# Side-chain replacements in a minibinder against a glyoxalase-like domain-containing protein

The target is a glyoxalase-like domain-containing protein.

Target sequence: MTADSETRYPDIEIYLAKAPVASLDKWLGTAIGAEPLAPAGKGKWRTRGRLAGGEIPVLLVERAADGFASLWFDSAETPWPDDAACARAAAMQLGSEVRCSLGGWQPGDEPDRFLRVLPDGREEEIHWPDSGH

Starting binder sequence: PNYAAMSFEELHARVPTASDADLEEIHRVFRTIMKEYPLTYGERRQARRLVALVEAELRRRAQ

Nothing here was measured experimentally; the structures and the effects on binding are all computational predictions.

## Step 1: K35A

Binder K35 sits in helix 2, with no assignable contacts because the starting design cannot be placed reliably on the target. K35A is predicted to be affinity-neutral and is not kept. A35 lies against target W72, and its backbone hydrogen-bonds to target R46, but these contacts bring no evident advantage.

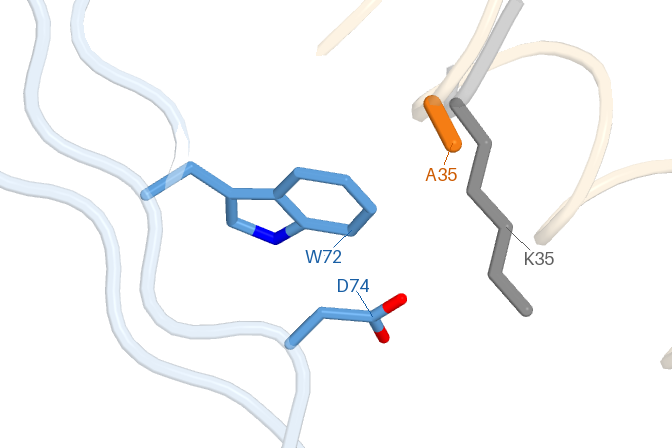
K35A with target W72 and D74, showing the old side chain in gray, the new one in orange and target residues in blue. Throughout, dashed lines are the polar contacts of just the one model drawn; the discussion ignores those that don't recur across predictions.

## Step 2: A52S

A52S adds a hydroxyl to a helix 3 alanine whose partners are likewise unknown. It is expected to leave the binder about as potent as the incumbent, still the starting design, so alanine stays. S52 rests on target W105, apparently to little effect.

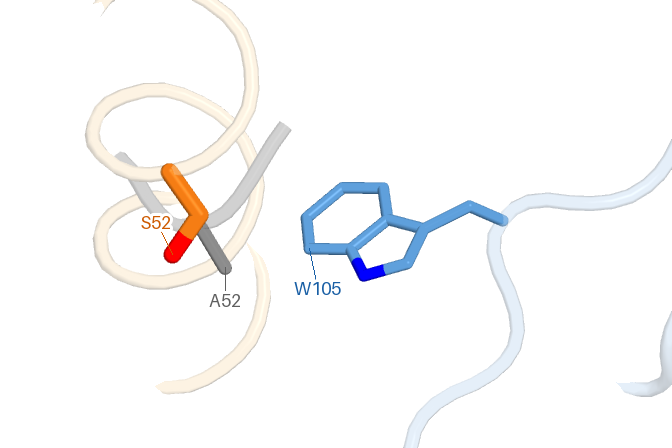
A52S shown with target W105.

## Step 3: G42R

G42R puts a long, positive side chain early in helix 3, where glycine has no defined contacts. The binder with G42R is predicted to match the incumbent and is set aside. Its position on the target remains unresolved.

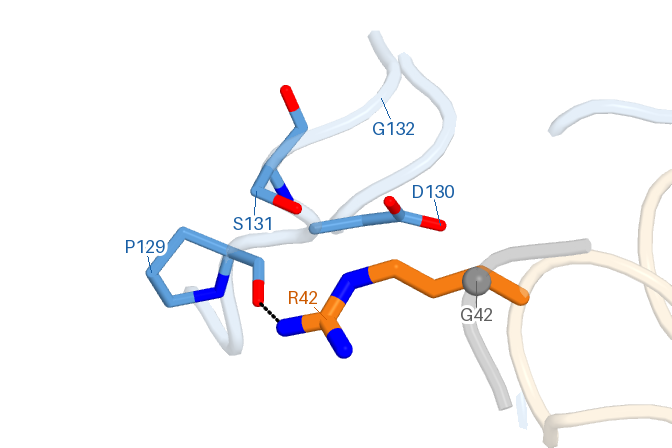
G42R with target P129, D130, S131 and G132.

## Step 4: L53E

L53E exchanges a helix 3 leucine, also without known partners, for an acid. The computed effect is neutral, and leucine is retained. With no dependable model of the complex, we cannot say what the carboxylate would meet.

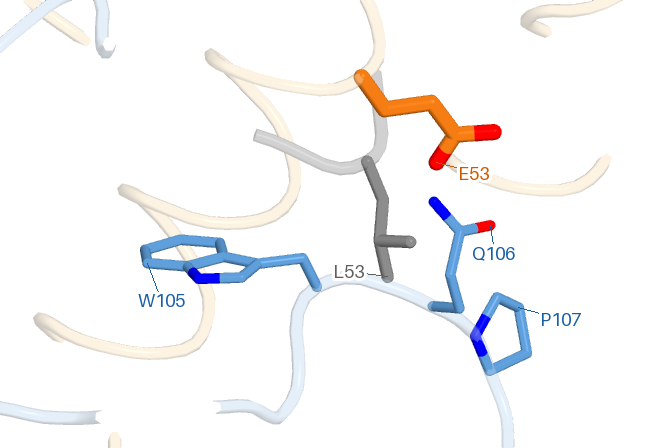
L53E with target W105, Q106 and P107.

## Step 5: R49N

R49N trades a helix 3 arginine of uncertain contacts for a short, neutral amide. Predicted potency stays about level with the incumbent's, and the replacement is dropped. Removing this charge does not by itself settle the binder on the target.

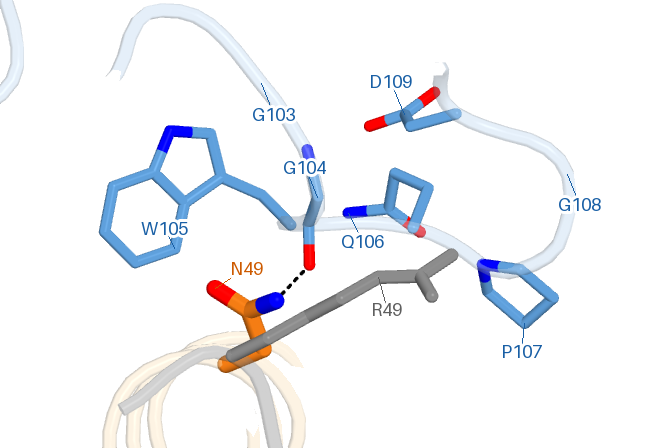
R49N and the target segment from G103 to D109.

## Step 6: R59Y

R59Y places an aromatic ring late in helix 3, where the arginine has no established partner. The variant matches the incumbent in the prediction and is not carried forward. No clear binding mode emerges to interpret.

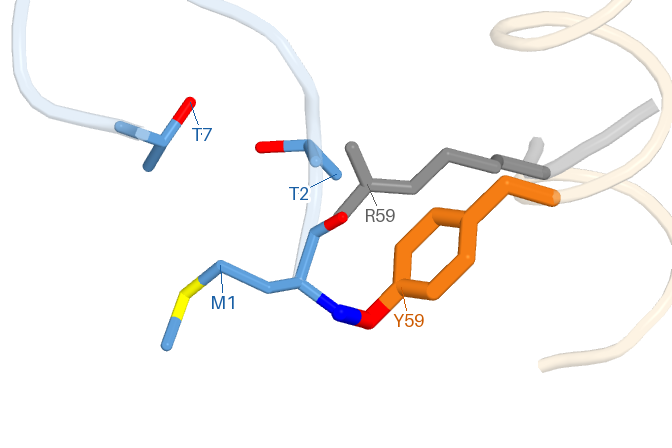
R59Y with target M1, T2 and T7.

## Step 7: Q46N

Q46N shortens a helix 3 amide, its contacts undetermined, by one methylene. The replacement is modelled as affinity-neutral, so glutamine remains. The binder's orientation is still too uncertain to offer a structural reason.

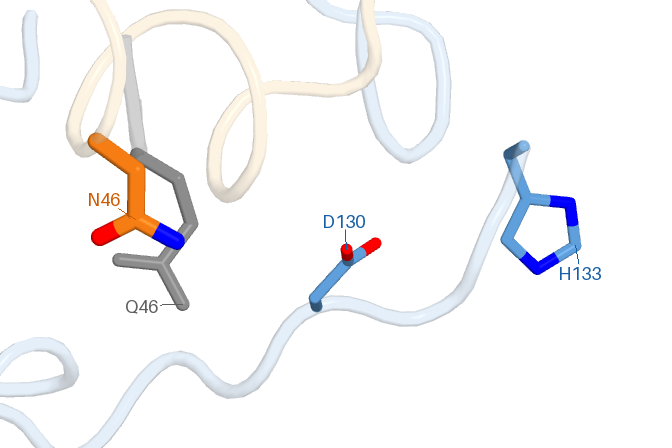
Q46N with target D130 and H133.

## Step 8: Q46H

Q46H gives the same position an imidazole. The binder is predicted to be about as potent as the incumbent, and glutamine again stays. Like asparagine, histidine here yields no well-defined complex.

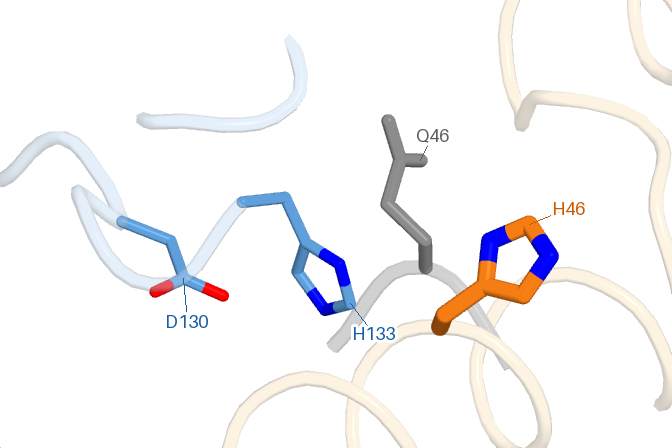
Q46H with target D130 and H133.

## Step 9: R44K

R44K keeps the positive charge of a helix 3 arginine whose partners cannot be read from the starting model. The variant is expected to match the incumbent and is not adopted. The lysine forms a salt bridge with target E13 and leans on target W72, a reasonable pairing that brings no computed gain.

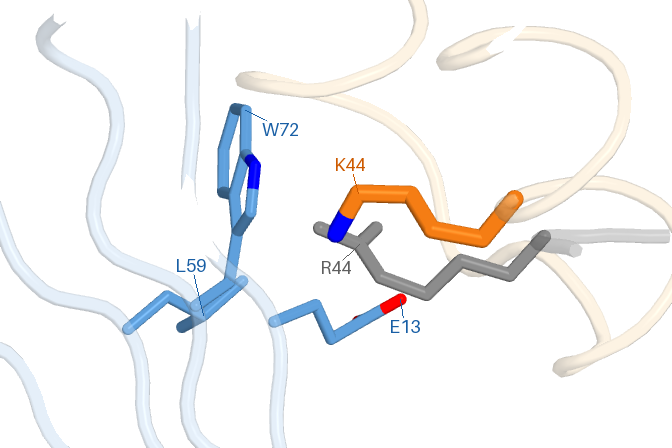
R44K with target E13, L59 and W72.

## Step 10: R48V

R48V puts a small, branched hydrophobe in place of another helix 3 arginine with unassigned contacts. It is predicted to be affinity-reducing, so R48 stays. Neither design docks convincingly, and contacts cannot explain the drop; the lost charge or valine's low helix propensity might contribute.

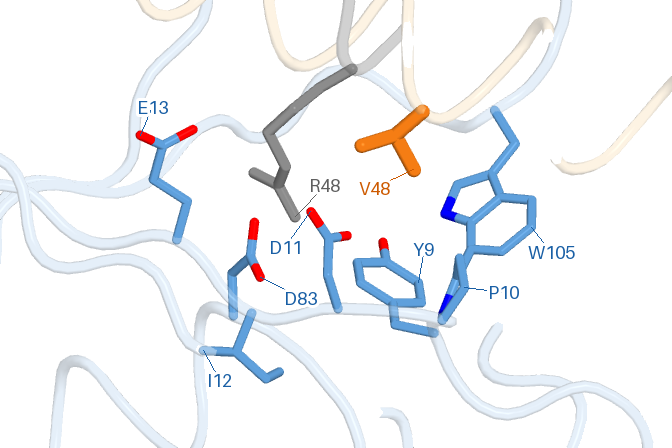
R48V with target Y9 through E13, D83 and W105.

## Step 11: R49H

R49H introduces an imidazole in mid-helix 3, where the arginine's contacts are undefined. The prediction makes this binder more potent than the incumbent, and R49H is carried forward.

H49 packs against target W105 and hydrogen-bonds both to that residue's backbone and to target Y9. Since asparagine made no difference here, losing the arginine is probably not enough. A flat ring that combines packing with hydrogen bonding seems to suit these aromatic loop residues.

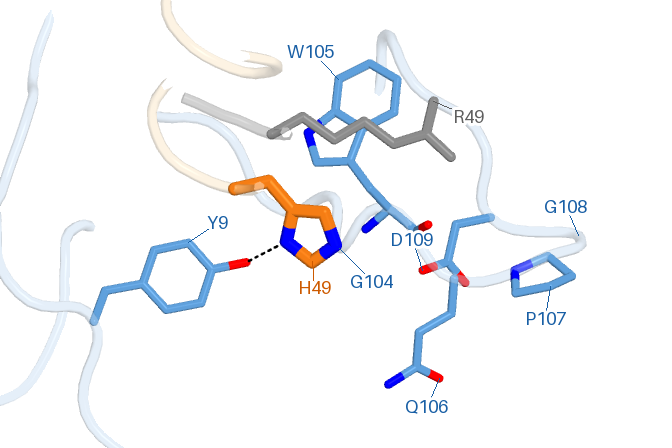
R49H with target Y9 and the loop from G104 to D109.

## Step 12: R45L

R45L removes a helix 3 arginine that touches target S101, W105, P111 and F114, hydrogen-bonds to the P111 backbone and forms a salt bridge with target D112. The binder with R45L is predicted to outbind the incumbent and takes its place.

L45 retains only the packing against target S101 and P111, so the contacts alone do not explain the gain. Perhaps a shorter, uncharged side chain costs less to immobilize and desolvate against this surface.

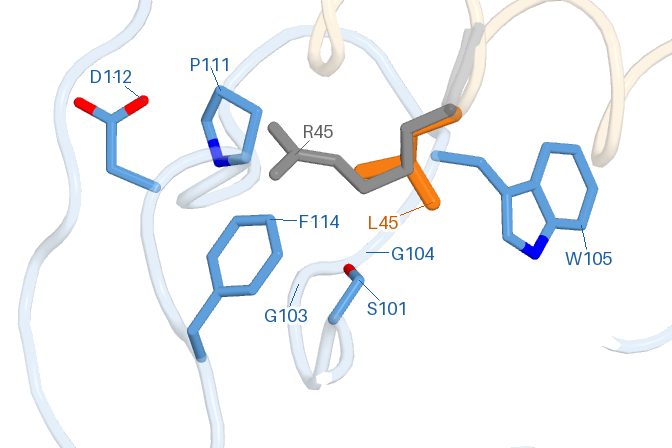
R45L with target S101, W105, P111, D112 and F114.

## Step 13: Y41P

Y41P changes the first residue of helix 3. The tyrosine contacts target Y15, A65, F114, W128, P129 and D130, and hydrogen-bonds to the target backbone from W128 to D130. The replacement is predicted to be strongly affinity-enhancing, and the incumbent becomes Y41P+R45L+R49H.

P41 still nestles against target Y15, A65, F114 and W128 but gives up the hydrogen bonds. Binder L45 now reaches target W105, and binder Q46 meets target W105 and P111. Meanwhile binder K35 loses its salt bridge to target D74, and the backbone of binder G42 loses its hydrogen bond to target D130.

Proline is well suited to the start of a helix, and its compact ring may fit this largely aromatic patch in a way that lets helix 3 seat better. That could outweigh the lost polar contacts.

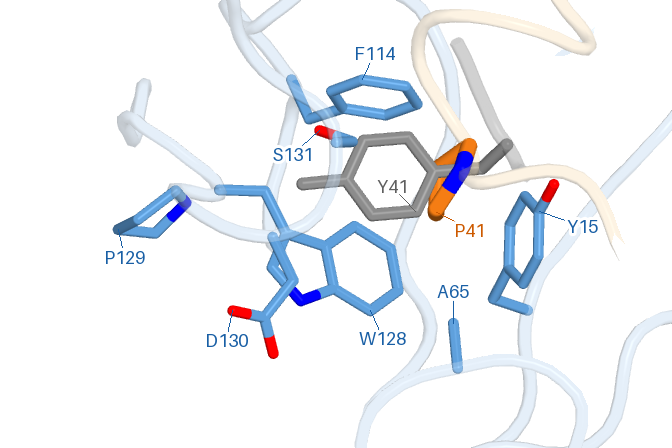
Y41P with target Y15, A65, F114 and W128 through S131.

## Step 14: K35D

K35D reverses the charge of a helix 2 lysine that lies on target W72 and hydrogen-bonds through its backbone to target K44. It is expected to make the binder less potent than the incumbent, so lysine stays.

D35 only grazes target K44, R46, L59 and W72. Binder H12 comes off target W105 and P107, and binder Q46 off W105, although binder L45 and A52 pick up target G103 and W105, respectively. Aspartate is probably too short and polar to cover W72. Alanine was neutral here, but in a poorly placed starting design that may have had little to lose.

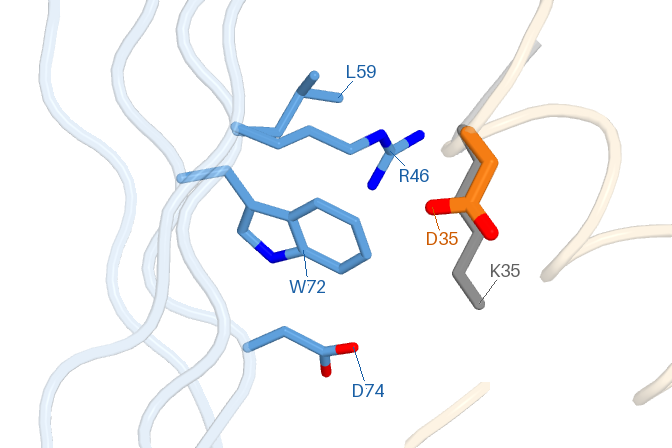
K35D with target R46, L59, W72 and D74.

## Step 15: T40H

T40H alters the loop before helix 3, where threonine rests against target D130. The variant is computed to match the incumbent and is not kept. H40 touches the same aspartate, and the backbone of binder E36 gains a hydrogen bond to target K44. Either side chain seems adequate for this contact.

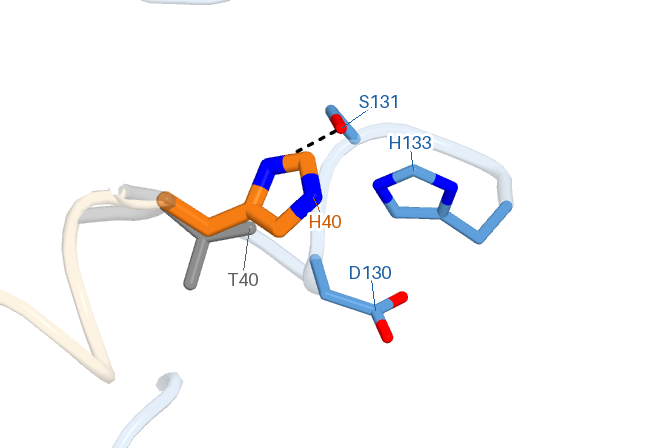
T40H with target D130, S131 and H133.

## Step 16: R48Y

R48Y replaces a helix 3 arginine that now lies along target Y9, D11 and E13, hydrogen-bonds to the D11 backbone and forms salt bridges with target D11 and D83. It is predicted to be strongly affinity-reducing and is rejected.

The variant can no longer be placed with confidence. Tyrosine offers bulk and a hydroxyl but no positive charge, which this acidic patch probably needs.

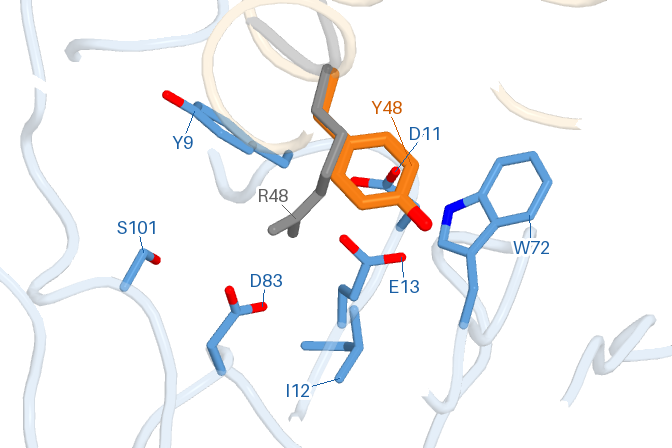
R48Y laid onto the incumbent's pose, with target Y9, D11, E13 and D83.

## Step 17: R44M

R44M puts a long, neutral side chain where a helix 3 arginine both packs and forms a salt bridge with target E13. The binder is predicted to be far less potent than the incumbent, so R44 remains.

M44 touches target E13 and W72, but the salt bridge is gone. Binder H12 loses target W105 and P107, and binder L45 loses W105. New contacts from binder E36, R48 and A52 to target K44, I12 and W105, respectively, do not compensate. Lysine paired with E13 and was neutral in the starting design, which is consistent with charge being what matters here.

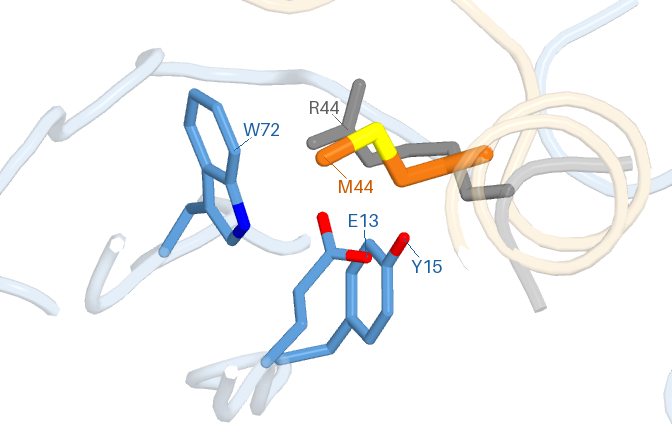
R44M with target E13, Y15 and W72.

## Step 18: R48G

R48G removes the helix 3 side chain that bridges target D11 and D83 and contacts target Y9 and E13. In the prediction, the variant underperforms the incumbent by a wide margin, and it is discarded.

Again no reliable complex is obtained. Glycine may loosen the helix, but valine and tyrosine also fare poorly, so the missing guanidinium is the likelier common cause.

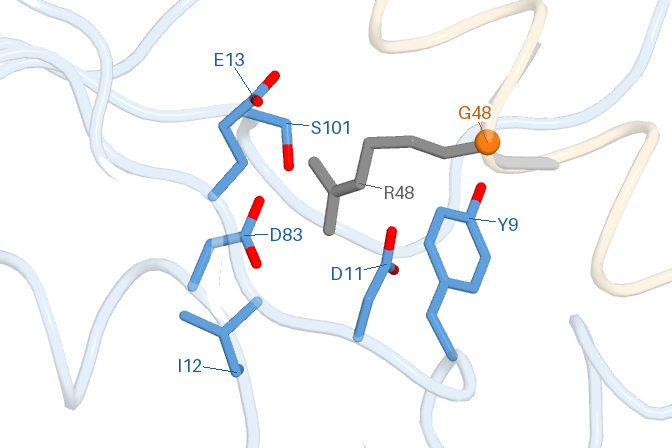
R48G laid onto the incumbent's pose, with target Y9, D11, E13 and D83.

## Step 19: L45H

L45H brings a polar ring to the helix 3 position where leucine now contacts target S101 and W105. It is predicted to be affinity-neutral, and leucine stays.

H45 hydrogen-bonds to target S101 and the G104 backbone, and packs against target S101, G103, G104 and P111. These gains may be offset as binder H12 leaves target P107 and binder H49 leaves target Y9. Histidine, like leucine, is shorter than arginine and probably mostly uncharged, which may be what this site prefers.

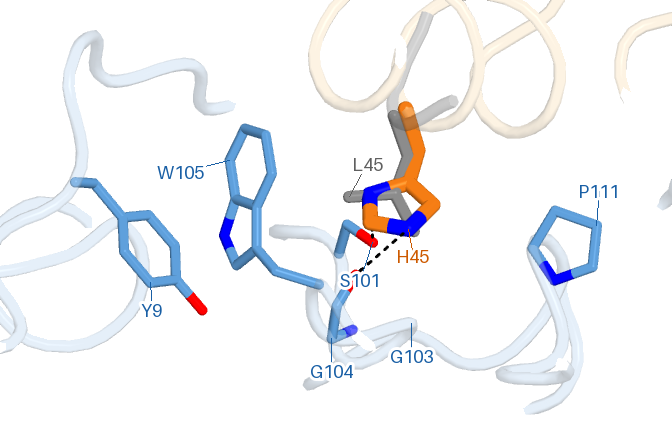
L45H with target S101, G103, G104, W105 and P111.

## The best design and what the target favors

The best design is Y41P+R45L+R49H, predicted to bind far better than the start and with a confidently modelled interface.

Its sequence: PNYAAMSFEELHARVPTASDADLEEIHRVFRTIMKEYPLTPGERLQARHLVALVEAELRRRAQ

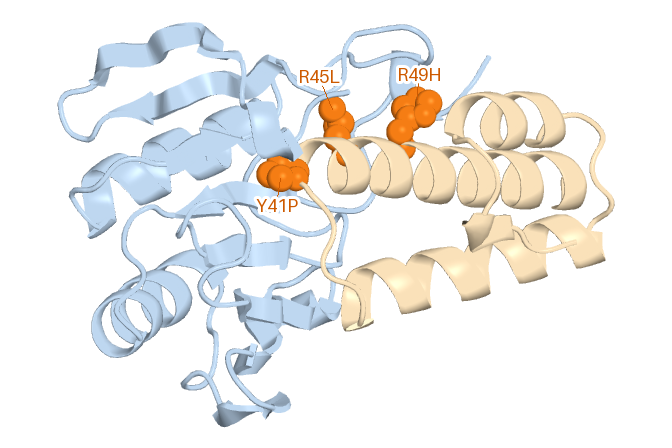
The whole final complex, with the target in pale blue, the binder in pale orange and the side chains of Y41P+R45L+R49H as orange spheres.

The predictions favor an interface carried by helix 3, with positive charge at binder positions 44 and 48. R44 pairs with target E13, and R48 with target D11 and D83. Lysine may serve at 44, though it was tried only in the starting design, while nothing tried at 48 substitutes for arginine.

Around these charges, they favor compact side chains: proline at 41 against target Y15, A65, F114 and W128; leucine or histidine at 45 beside target S101; and histidine at 49 against target Y9, W105 and P107. In helix 2, lysine is preferred over aspartate at 35, next to target W72, while loop position 40 accepts threonine or histidine.

In the model, binder Q46 adds packing against target W105 and P111, and binder A52 against target P10. Binder H12 also meets the target's W105 loop, binder M34 covers target W72, and binder R31 pairs with target D74, but those three positions were never varied.

The predictions argue against removing the positive charge at 44 or 48, putting aspartate at 35, or returning to tyrosine at 41 or arginine at 45 or 49. At 41 and 45, they prefer a compact fit even at the price of hydrogen bonds and salt bridges.